Q: The target is aegerolysin Aa-Pri1, and the binder is a nanobody.
Target sequence: MAYKQWIGIKNRSRLRRGDIRIKDAKLVSGKFYRGSKDNEITPSEINKIVIAPQSEASVHSCGRSDEARGTEGQYTLYEWNGTHETKICQVYWSAPWGAYSNVLSIRDWDPNTSDYSVIKDDVQQDSTIGNVEVVIAKLA
Starting nanobody sequence: EVQLVESGGGLVQAGGSLRLSCVASGITFSGDAMAWYRQPPGNERDWVATIGRRGTAYADSVKGRFTVSRDNAKNTLYLQMNSLEPEDTATYYCWDPDRRIWGQGTLVTVSS

Predicted starting complex, target first:
Amino acid sequence: MAYKQWIGIKNRSRLRRGDIRIKDAKLVSGKFYRGSKDNEITPSEINKIVIAPQSEASVHSCGRSDEARGTEGQYTLYEWNGTHETKICQVYWSAPWGAYSNVLSIRDWDPNTSDYSVIKDDVQQDSTIGNVEVVIAKLA
Amino acid sequence: EVQLVESGGGLVQAGGSLRLSCVASGITFSGDAMAWYRQPPGNERDWVATIGRRGTAYADSVKGRFTVSRDNAKNTLYLQMNSLEPEDTATYYCWDPDRRIWGQGTLVTVSS
């Protein structure tokens, strides 16, 4: 069942100041949920997530029980300092149904030019992705 | 006082190997994430390798030649550098994103 293909992404802020916020959340397949997989939430609700300095928040997604597709989607992390937003990266995942060709990628981010350090867990290829962490810090 | 101290740099011929260490003092490692960066003479700082809670990542220029590892019991991060090239000449820094601190750097010079 595609419902068993799921991801929980814990976004951990190590910023000294400024919020990390989410925008442009969207799904290619599956659904977002909060708490229980039966409690579906919208991309708009994901886009309301605010992560205070030194805090964390999670995004959960799974496949739909009546579909032969897992979960695939993305969202953008940005810093908000009260007046200005600065893009950090795009977080992309794919946990397909029927195969463990799992992906967790940090996109729109270059480790050599970004002001941000973004570090993610690897994903295994012998089970669903499950829980992973993404750690965000500022280099200077 | 929390500090990261790199060691193991020096002069080495092309094709040679070095092992860098980064020791945390005044704290224990969080066990989450650490990274190596380098700054070639007269150039910007470049990312080299990352070790996360689960997994590692490498810059394309060092893949297959460098290996990052750590020993949390010794509060030490390592960078094993093999098949060194003159382009690897740089000051190497460790980075702790949880505490947002840099080490002081250790100079590696690779002669042809």
């Amino acid at each position: 069942m595609a419902y068993k293909q799921w991801i929980g992404i814990k976004n951990r802020s190590r910023l000294r100041r400024g919020d990390i916020r989410i925008k442009d959340a969207k799904l290619v397949s599956g659904k977002f949920y909060r708490g229980s997989k039966d409690n579906e939430i919208t991309p708009s609700e994901i886009n309301k997530i605010v992560i205070a300095p030194q805090s964390e928040a999670s995004v959960h997604s799974c496949g739909r029980s009546d579909e032969a597709r897992g979960t695939e989607g993305q969202y953008t992390l940005y810093e908000w300092n009260g007046t200005h937003e600065t893009k950090i990266c795009q977080v992309y995942w794919s946990a397909p149904w029927g195969a463990y060709s799992n992906v967790l990628s940090i996109r729109d981010w270059d480790p050599n030019t970004s002001d941000y350090s973004v570090i993610k867990d690897d994903v295994q290829q012998d089970s669903t992705i499950g829980n992973v962490e993404v750690v965000i810090a500022k280099l200077a | 006082e929390v500090q990261l101290v790199e060691s193991g740099g020096g002069l080495v011929q092309a094709g040679g190997s070095l092992r860098l260490s980064c020791v945390a003092s005044g704290i224990t490692f969080s066990g989450d994430a650490m990274a190596w960066y380098r700054q070639p003479p007269g150039n910007e700082r470049d990312w080299v390798a990352t070790i996360g809670r689960r997994g590692t990542a490498y810059a394309d220029s060092v893949k297959g030649r460098f290996t990052v590892s750590r020993d949390n019991a010794k509060n030490t991060l390592y960078l094993q550098m093999n098949s060194l090239e003159p382009e690897d000449t740089a000051t190497y820094y460790c980075w702790d994103p949880d505490r947002r601190i840099w080490g002081q750097g250790t100079l590696v010079t690779v002669s042809s």
The structures and binding outcomes discussed here all come from computer prediction, not from laboratory measurement. The first step puts proline in place of Arg53, in the second binding loop (CDR2), counting residues in order along each chain. How does it fare?

A: The predicted effect is strongly negative, so the starting design remains the best design so far. Arg53 lies against the target's Asp121 and Glu133 and forms salt bridges with both. Pro53 keeps only a slight touch on Asp121. Proline is short and uncharged, so it probably reaches too little of this acidic patch.

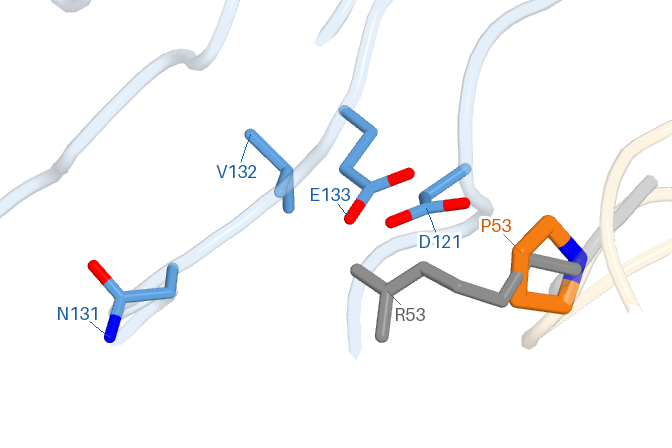
Proline (orange) in place of the binder's Arg53 (gray), with the target's Asp121, Asn131, Val132 and Glu133 in blue. In every panel, a dashed line is a polar contact in that particular model; the discussion ignores those that don't recur across predictions.

Q: The next step moves one residue along CDR2, with tyrosine in place of Arg54 in the starting design. What does the model say?

A: This variant is far less likely to bind, by the model, and the change is dropped. Arg54 has several roles: it contacts the target's Asp121 and forms a salt bridge with it, its side chain hydrogen-bonds to the backbone of Asn131, and its own backbone hydrogen-bonds to that of Asp122. With Tyr54, the model cannot settle on how the two proteins meet, so there are no new contacts to read. A likely reason is that tyrosine has no positive charge to offer Asp121.

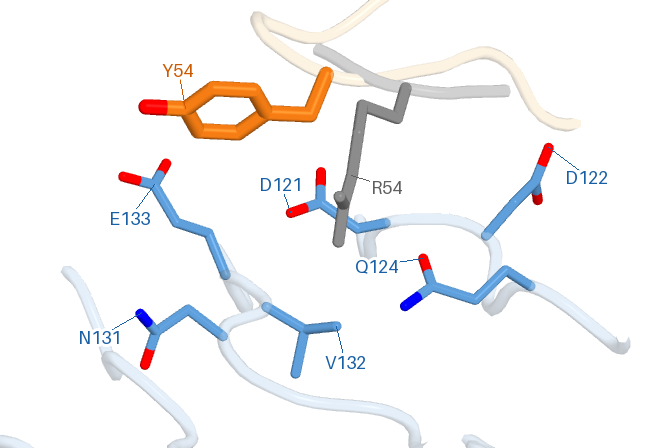
Tyrosine in place of the binder's Arg54, with the target's Asp121, Asp122, Gln124, Asn131, Val132 and Glu133.

Q: Back at Arg53, what about glutamate in its place, still on the starting design?

A: The predicted effect is again strongly negative, and the best design so far is unchanged. Both salt bridges, to the target's Asp121 and Glu133, disappear, and Glu53 ends up near Glu133 with the same negative charge. Repulsion between the two is the probable problem. There are losses further away too: the backbone bond between Arg54 and the target's Asp122, Trp95's contact with Lys138, and the hydrogen bond from Trp102 to the backbone of Leu139. Asp98 gains a contact with Arg14, which evidently does not compensate.

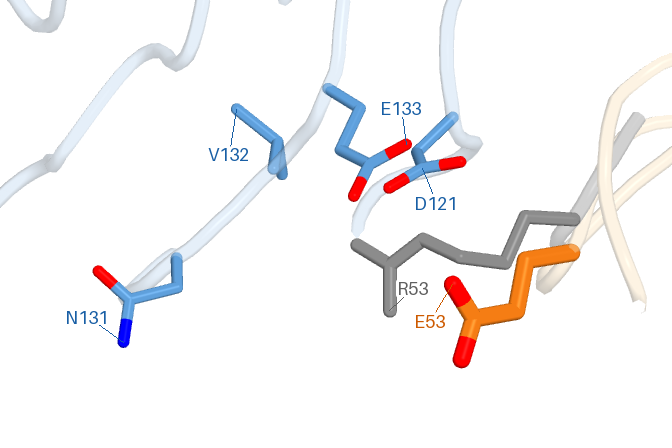
Glutamate in place of the binder's Arg53, with the target's Asp121, Asn131, Val132 and Glu133.

Q: The next step turns to the third binding loop, CDR3, with tyrosine in place of Arg100 in the starting design. Does the prediction move?

A: Hardly at all: the predicted effect is neutral, and the starting design is kept. Arg100 hydrogen-bonds through its side chain to the backbone of the target's Arg14 and lies against Arg16, whose charge matches its own. Tyr100 still rests on Arg16, adds contacts with Lys138 and Ala140, and hydrogen-bonds to the backbone of Ala140 instead. One set of contacts seems to stand in for the other, perhaps because tyrosine can both pack and hydrogen-bond without adding positive charge beside Arg16.

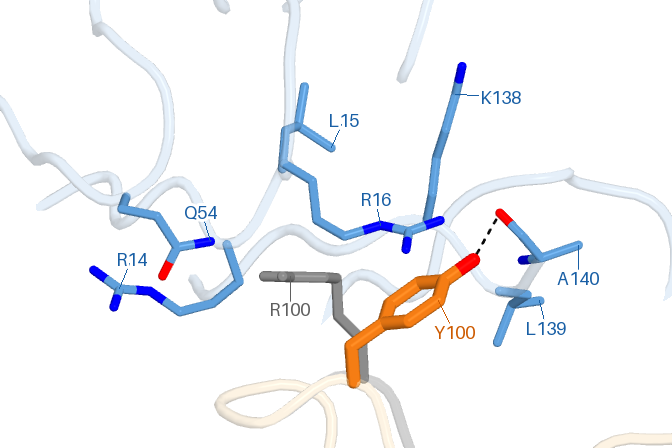
Tyrosine in place of the binder's Arg100, with the target's Arg14, Leu15, Arg16, Gln54, Lys138, Leu139 and Ala140.

Q: Staying in CDR3 of the starting design, what follows from aspartate in place of Pro97?

A: By the model, binding becomes far less likely, and proline stays. Pro97 makes only light contact with the target's Arg14, Ser117, Ile119 and Ala137, yet changing it leaves the predicted complex too uncertain to interpret. A charged side chain may sit poorly beside nonpolar neighbours such as Ile119 and Ala137, even with Arg14 close by.

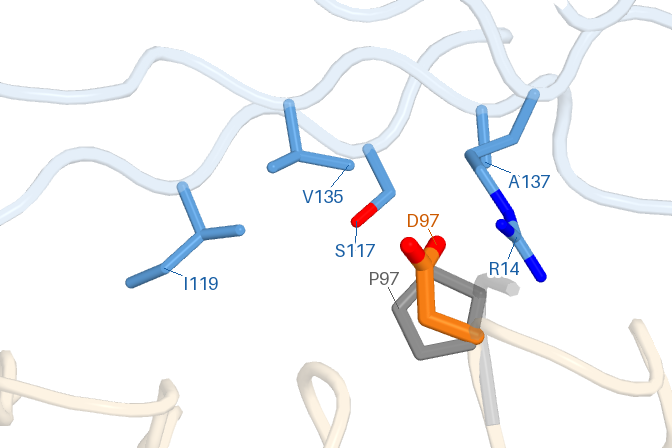
Aspartate in place of the binder's Pro97, with the target's Arg14, Ser117, Ile119, Val135 and Ala137.

Q: Now CDR2 again, with aspartate in place of Gly55 in the starting design. Is that tolerated?

A: No, the predicted effect is strongly negative, and the best design so far does not change. Gly55 has no side chain beyond a hydrogen and only grazes the target's Asp122. With Asp55, the model finds no dependable arrangement of the complex. Placing a negative charge next to the target's own aspartate is a plausible cause.

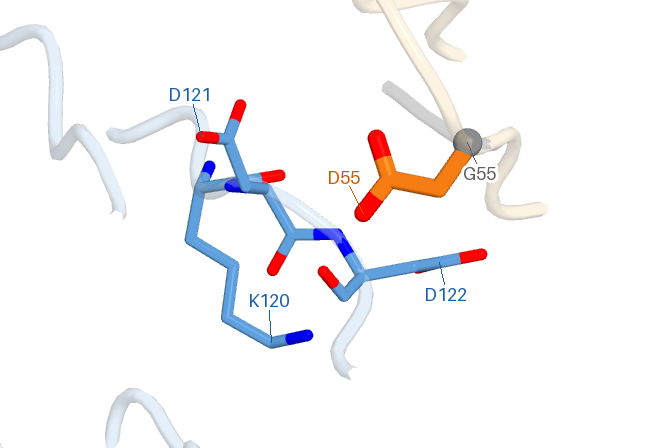
Aspartate in place of the binder's Gly55, laid onto the earlier design's pose, with the target's Lys120, Asp121 and Asp122.

Q: The next step is glutamate in place of Asp98, in CDR3 of the starting design. What is the outcome?

A: The predicted effect is positive, and Glu98 is carried forward in the new best design so far. The contacts do not explain the gain: Asp98 forms salt bridges with the target's Arg12 and Arg14, and Glu98 forms the same two. Glutamate keeps the negative charge on a slightly longer side chain, which may suit this pair of arginines better, but that is only a guess.

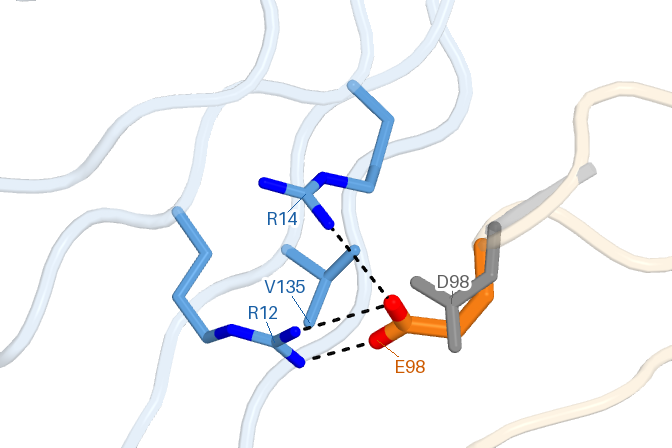
Glutamate in place of the binder's Asp98, with the target's Arg12, Arg14 and Val135.

Q: With Glu98 in place, what does histidine in place of Arg54 do?

A: It makes the design far less likely to bind, by the model, and Arg54 stays. His54 still touches the target's Asp121 and keeps the backbone bond with Asp122. It loses the salt bridge with Asp121 and the hydrogen bond to the backbone of Asn131, while neighbouring Arg53 loses its packing contact with Asp121. Histidine is smaller than arginine and usually mostly uncharged at neutral pH, so it is probably a weak substitute here.

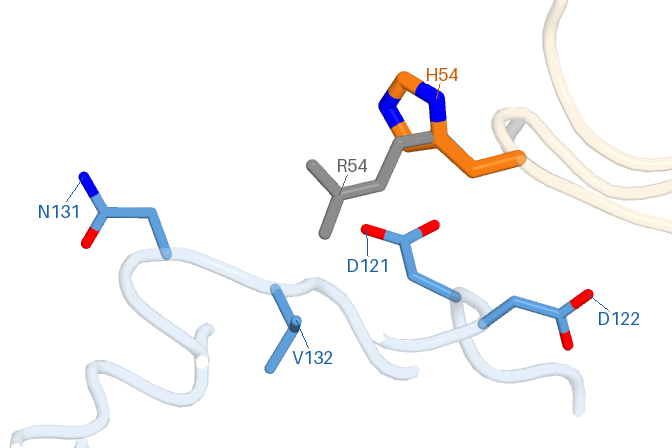
Histidine in place of the binder's Arg54, with the target's Asp121, Asp122, Asn131 and Val132.

Q: And phenylalanine in place of Arg54, on the same Glu98 design?

A: The predicted effect is strongly negative here as well, leaving the best design so far as it was. Arg54's charge and side-chain hydrogen bond are gone, and the model gives no reliable placement of the binder from which to judge what Phe54 touches. An aromatic ring that is neither charged nor able to form a conventional hydrogen bond is likely a poor match for Asp121.

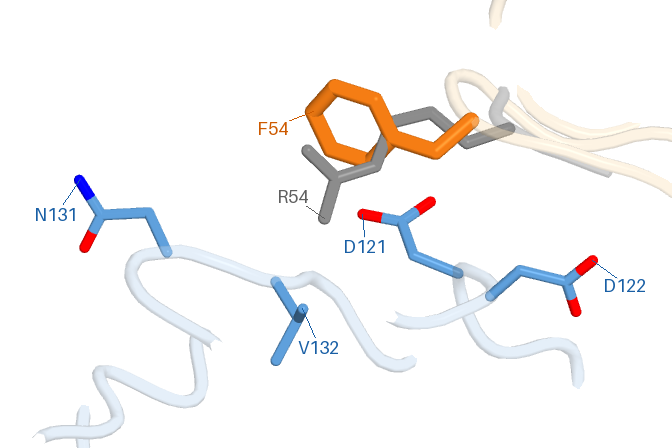
Phenylalanine in place of the binder's Arg54, with the target's Asp121, Asp122, Asn131 and Val132.

Q: Tyrosine in place of Arg54 was tried on the starting design. What happens when the same change is made with Glu98 present?

A: Binding is still far less likely, by the model, and the change is not kept. This time the contacts can be read: Tyr54 lies against the target's Asp121, but the salt bridge, the bond to the backbone of Asn131 and the backbone bond with Asp122 are all missing. Touching Asp121 is apparently not enough without a positive charge to pair with it.

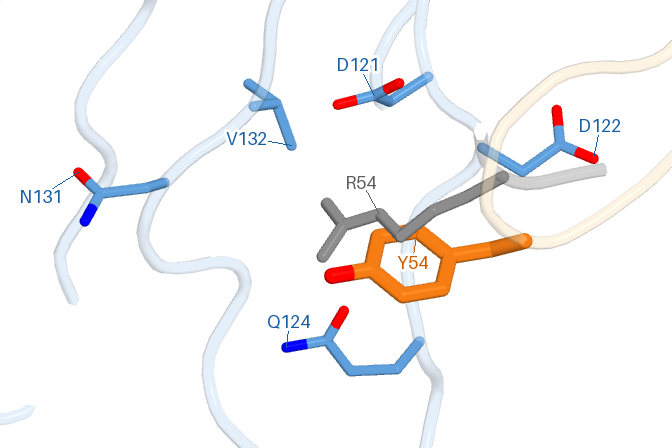
Tyrosine in place of the binder's Arg54, now beside Glu98 in the sequence context, with the target's Asp121, Asp122, Gln124, Asn131 and Val132.

Q: The next step returns to CDR3, with alanine in place of Pro97 in the Glu98 design. Which way does it go?

A: The predicted effect is positive, and the best design so far now carries both Ala97 and Glu98. Pro97 lies against the target's Ile119, whereas Ala97 only lightly touches Arg14, Ser117, Ile119, Val135 and Ala137. Around it, Ala33 and Glu98 both gain contact with Val135. Not everything improves: Glu98 loses its salt bridge with Arg14, and Arg100 comes close to that same positive charge. Perhaps the smaller alanine lets its neighbours settle better against the target, though the mixed contacts leave this uncertain.

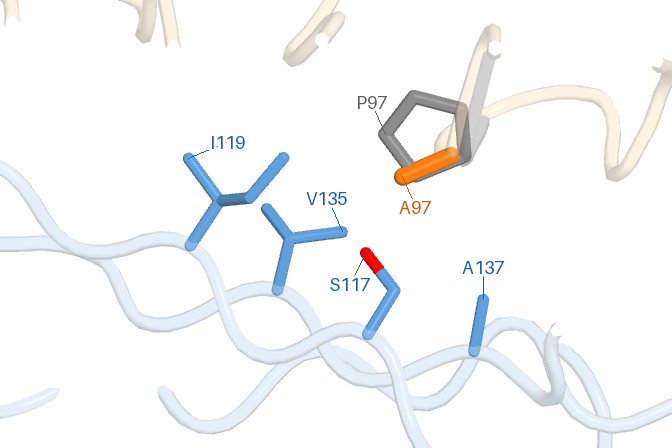
Alanine in place of the binder's Pro97, with the target's Ser117, Ile119, Val135 and Ala137.

Q: From that design, what does lysine in place of Ala97 do?

A: The predicted effect is strongly negative, so Ala97 is retained. Alanine's light contacts give way to a complex the model cannot place with any assurance. Lysine is long and positively charged, a likely mismatch for a spot bordered by Ile119, Val135 and Ala137, with the target's Arg14 also near.

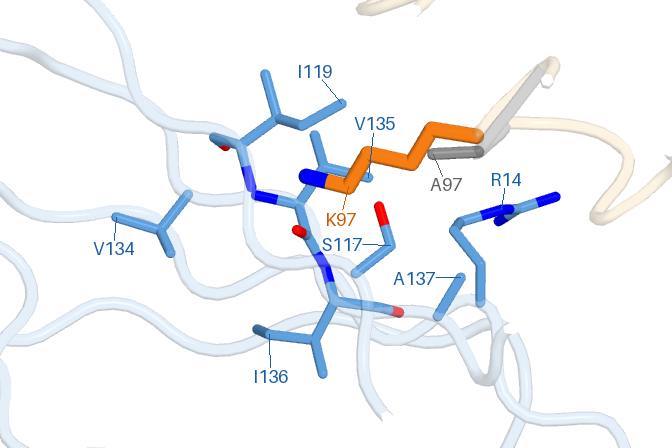
Lysine in place of the binder's Ala97, laid onto the earlier design's pose, with the target's Arg14, Ser117, Ile119, Val134, Val135, Ile136 and Ala137.

Q: Then the opposite charge: glutamate in place of Ala97, on the same best design so far?

A: That, too, is far less likely to bind, by the model, and Ala97 stays. Again the predicted arrangement is too doubtful to show what the new side chain meets. Since charges of either sign do badly here, the trouble is more likely charge beside a largely nonpolar surface than the choice of sign.

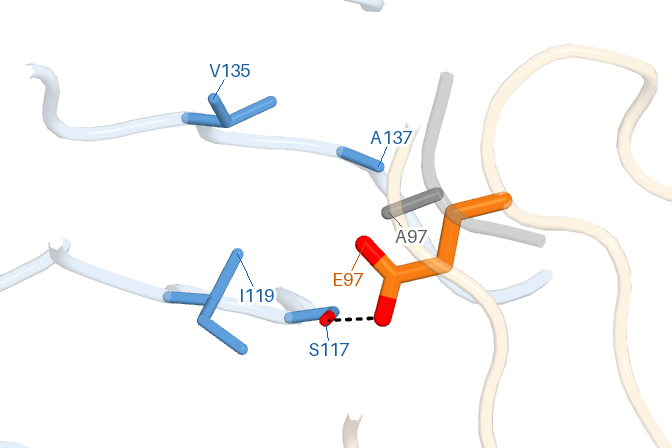
Glutamate in place of the binder's Ala97, with the target's Ser117, Ile119, Val135 and Ala137.

Q: Trp95 is at the start of CDR3. What if threonine takes its place in the best design so far?

A: The predicted effect is negative, and Trp95 is kept. The tryptophan hydrogen-bonds to the target's Ser117 and lies against Ser117, Lys138 and Leu139. Thr95 holds no lasting contact with the target, and the whole binder shifts. Ala33 then loses Ile119 and Val135, and Tyr37 loses Leu139, while Asp32 gains a salt bridge with Arg14. Threonine is probably too small to replace the broad aromatic surface.

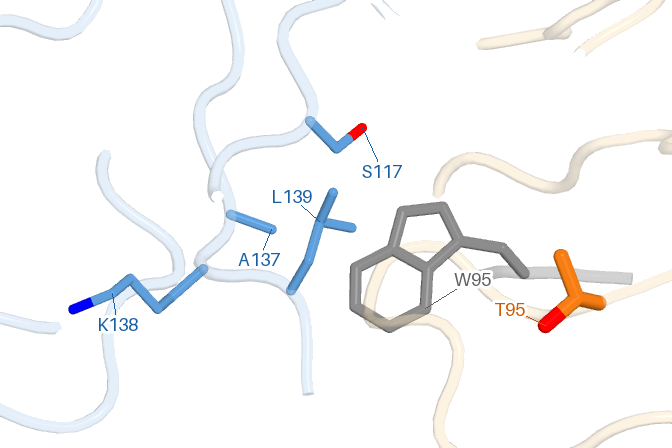
Threonine in place of the binder's Trp95, with the target's Ser117, Ala137, Lys138 and Leu139.

Q: What about methionine in place of Arg53, again on the design with Ala97 and Glu98?

A: The model sees essentially no difference, so the best design so far stands. Met53 gives up both salt bridges and the contact with the target's Asp121, but still lies against Glu133. Elsewhere, Glu98 regains its salt bridge with Arg14, and Arg100 is no longer crowded by that residue's like charge. Those shifts may offset the loss. Methionine is also long enough to keep some contact without bringing in a negative charge.

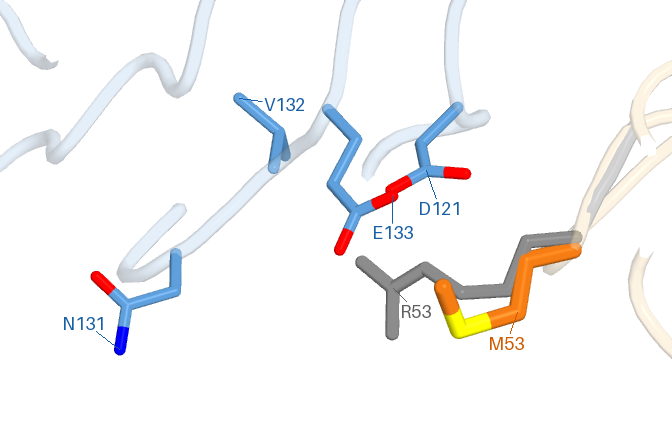
Methionine in place of the binder's Arg53, with the target's Asp121, Asn131, Val132 and Glu133.

Q: And aspartate in place of Trp95, on that same design?

A: The predicted effect is strongly negative, and the tryptophan remains. Its contacts with the target's Ser117, Lys138 and Leu139 have no readable replacement, because the model does not commit to a binding arrangement. A small acidic side chain likely cannot supply the aromatic surface that is lost, even with Lys138 nearby.

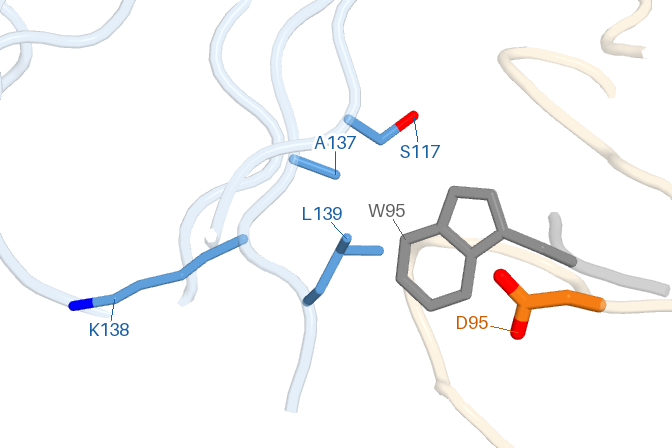
Aspartate in place of the binder's Trp95, with the target's Ser117, Ala137, Lys138 and Leu139.

Q: Glutamate in place of Arg53 was tried on the starting design. How does it do with Ala97 and Glu98 present?

A: It is less likely to bind, by the model, though the drop is smaller than on the starting design; Arg53 stays. Glu53 again loses both salt bridges and sits near the target's Glu133, where like charges probably repel. Ala33 loses Ile119 and Val135, and Arg54 loses its bond to the backbone of Asn131. New salt bridges from Asp32 to Arg12 and Arg14, and a contact between Trp95 and Ala137, do not make up the difference.

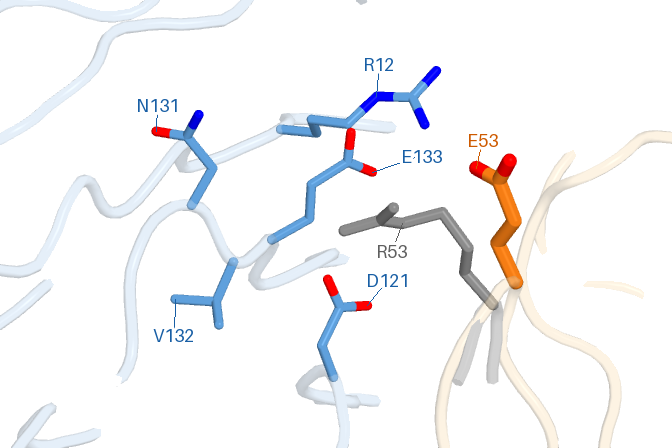
Glutamate in place of the binder's Arg53, in the design with Ala97 and Glu98, with the target's Arg12, Asp121, Asn131, Val132 and Glu133.

Q: Which design is the best overall?

A: It is the one with alanine in place of Pro97 and glutamate in place of Asp98. Its predicted effect relative to the starting design is strongly positive, and the model is confident of the interface.
Final sequence: EVQLVESGGGLVQAGGSLRLSCVASGITFSGDAMAWYRQPPGNERDWVATIGRRGTAYADSVKGRFTVSRDNAKNTLYLQMNSLEPEDTATYYCWDAERRIWGQGTLVTVSS

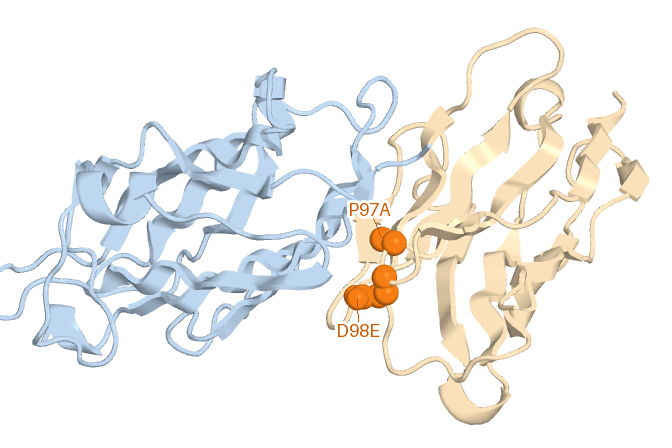
The whole final complex, with the target in pale blue, the binder in pale orange, and the side chains that differ from the start as orange spheres.

Q: So what does this target want from a binder?

A: In CDR2, the predictions favor arginine at position 54, facing the target's Asp121: tyrosine, phenylalanine and histidine all do far worse. Position 53 is more forgiving. Arginine and methionine score alike, but proline and glutamate do not suit it, so length without negative charge seems to matter more than the salt bridges. At position 55, glycine is favored over aspartate, the only alternative tried.

In CDR3, the predictions favor tryptophan at position 95, where neither threonine nor aspartate replaces its contacts with Ser117, Lys138 and Leu139. Position 97 wants a small, uncharged residue: alanine is preferred to proline in the presence of Glu98, and aspartate, glutamate and lysine are all to be avoided. At position 98, an acidic residue pairs with the target's arginines, and glutamate is preferred to aspartate for reasons the contacts leave open. Position 100 accepts arginine or tyrosine about equally, at least in the starting design.

Ala33, Tyr37, Trp47, Thr50 and Trp102 also touch the target in the final model, but none was varied, so their importance is inferred from contacts alone. Overall, the predictions favor positive charge toward Asp121, negative charge toward Arg12 and Arg14, aromatic surface over Leu139, and no charge at position 97, beside Ile119 and Val135.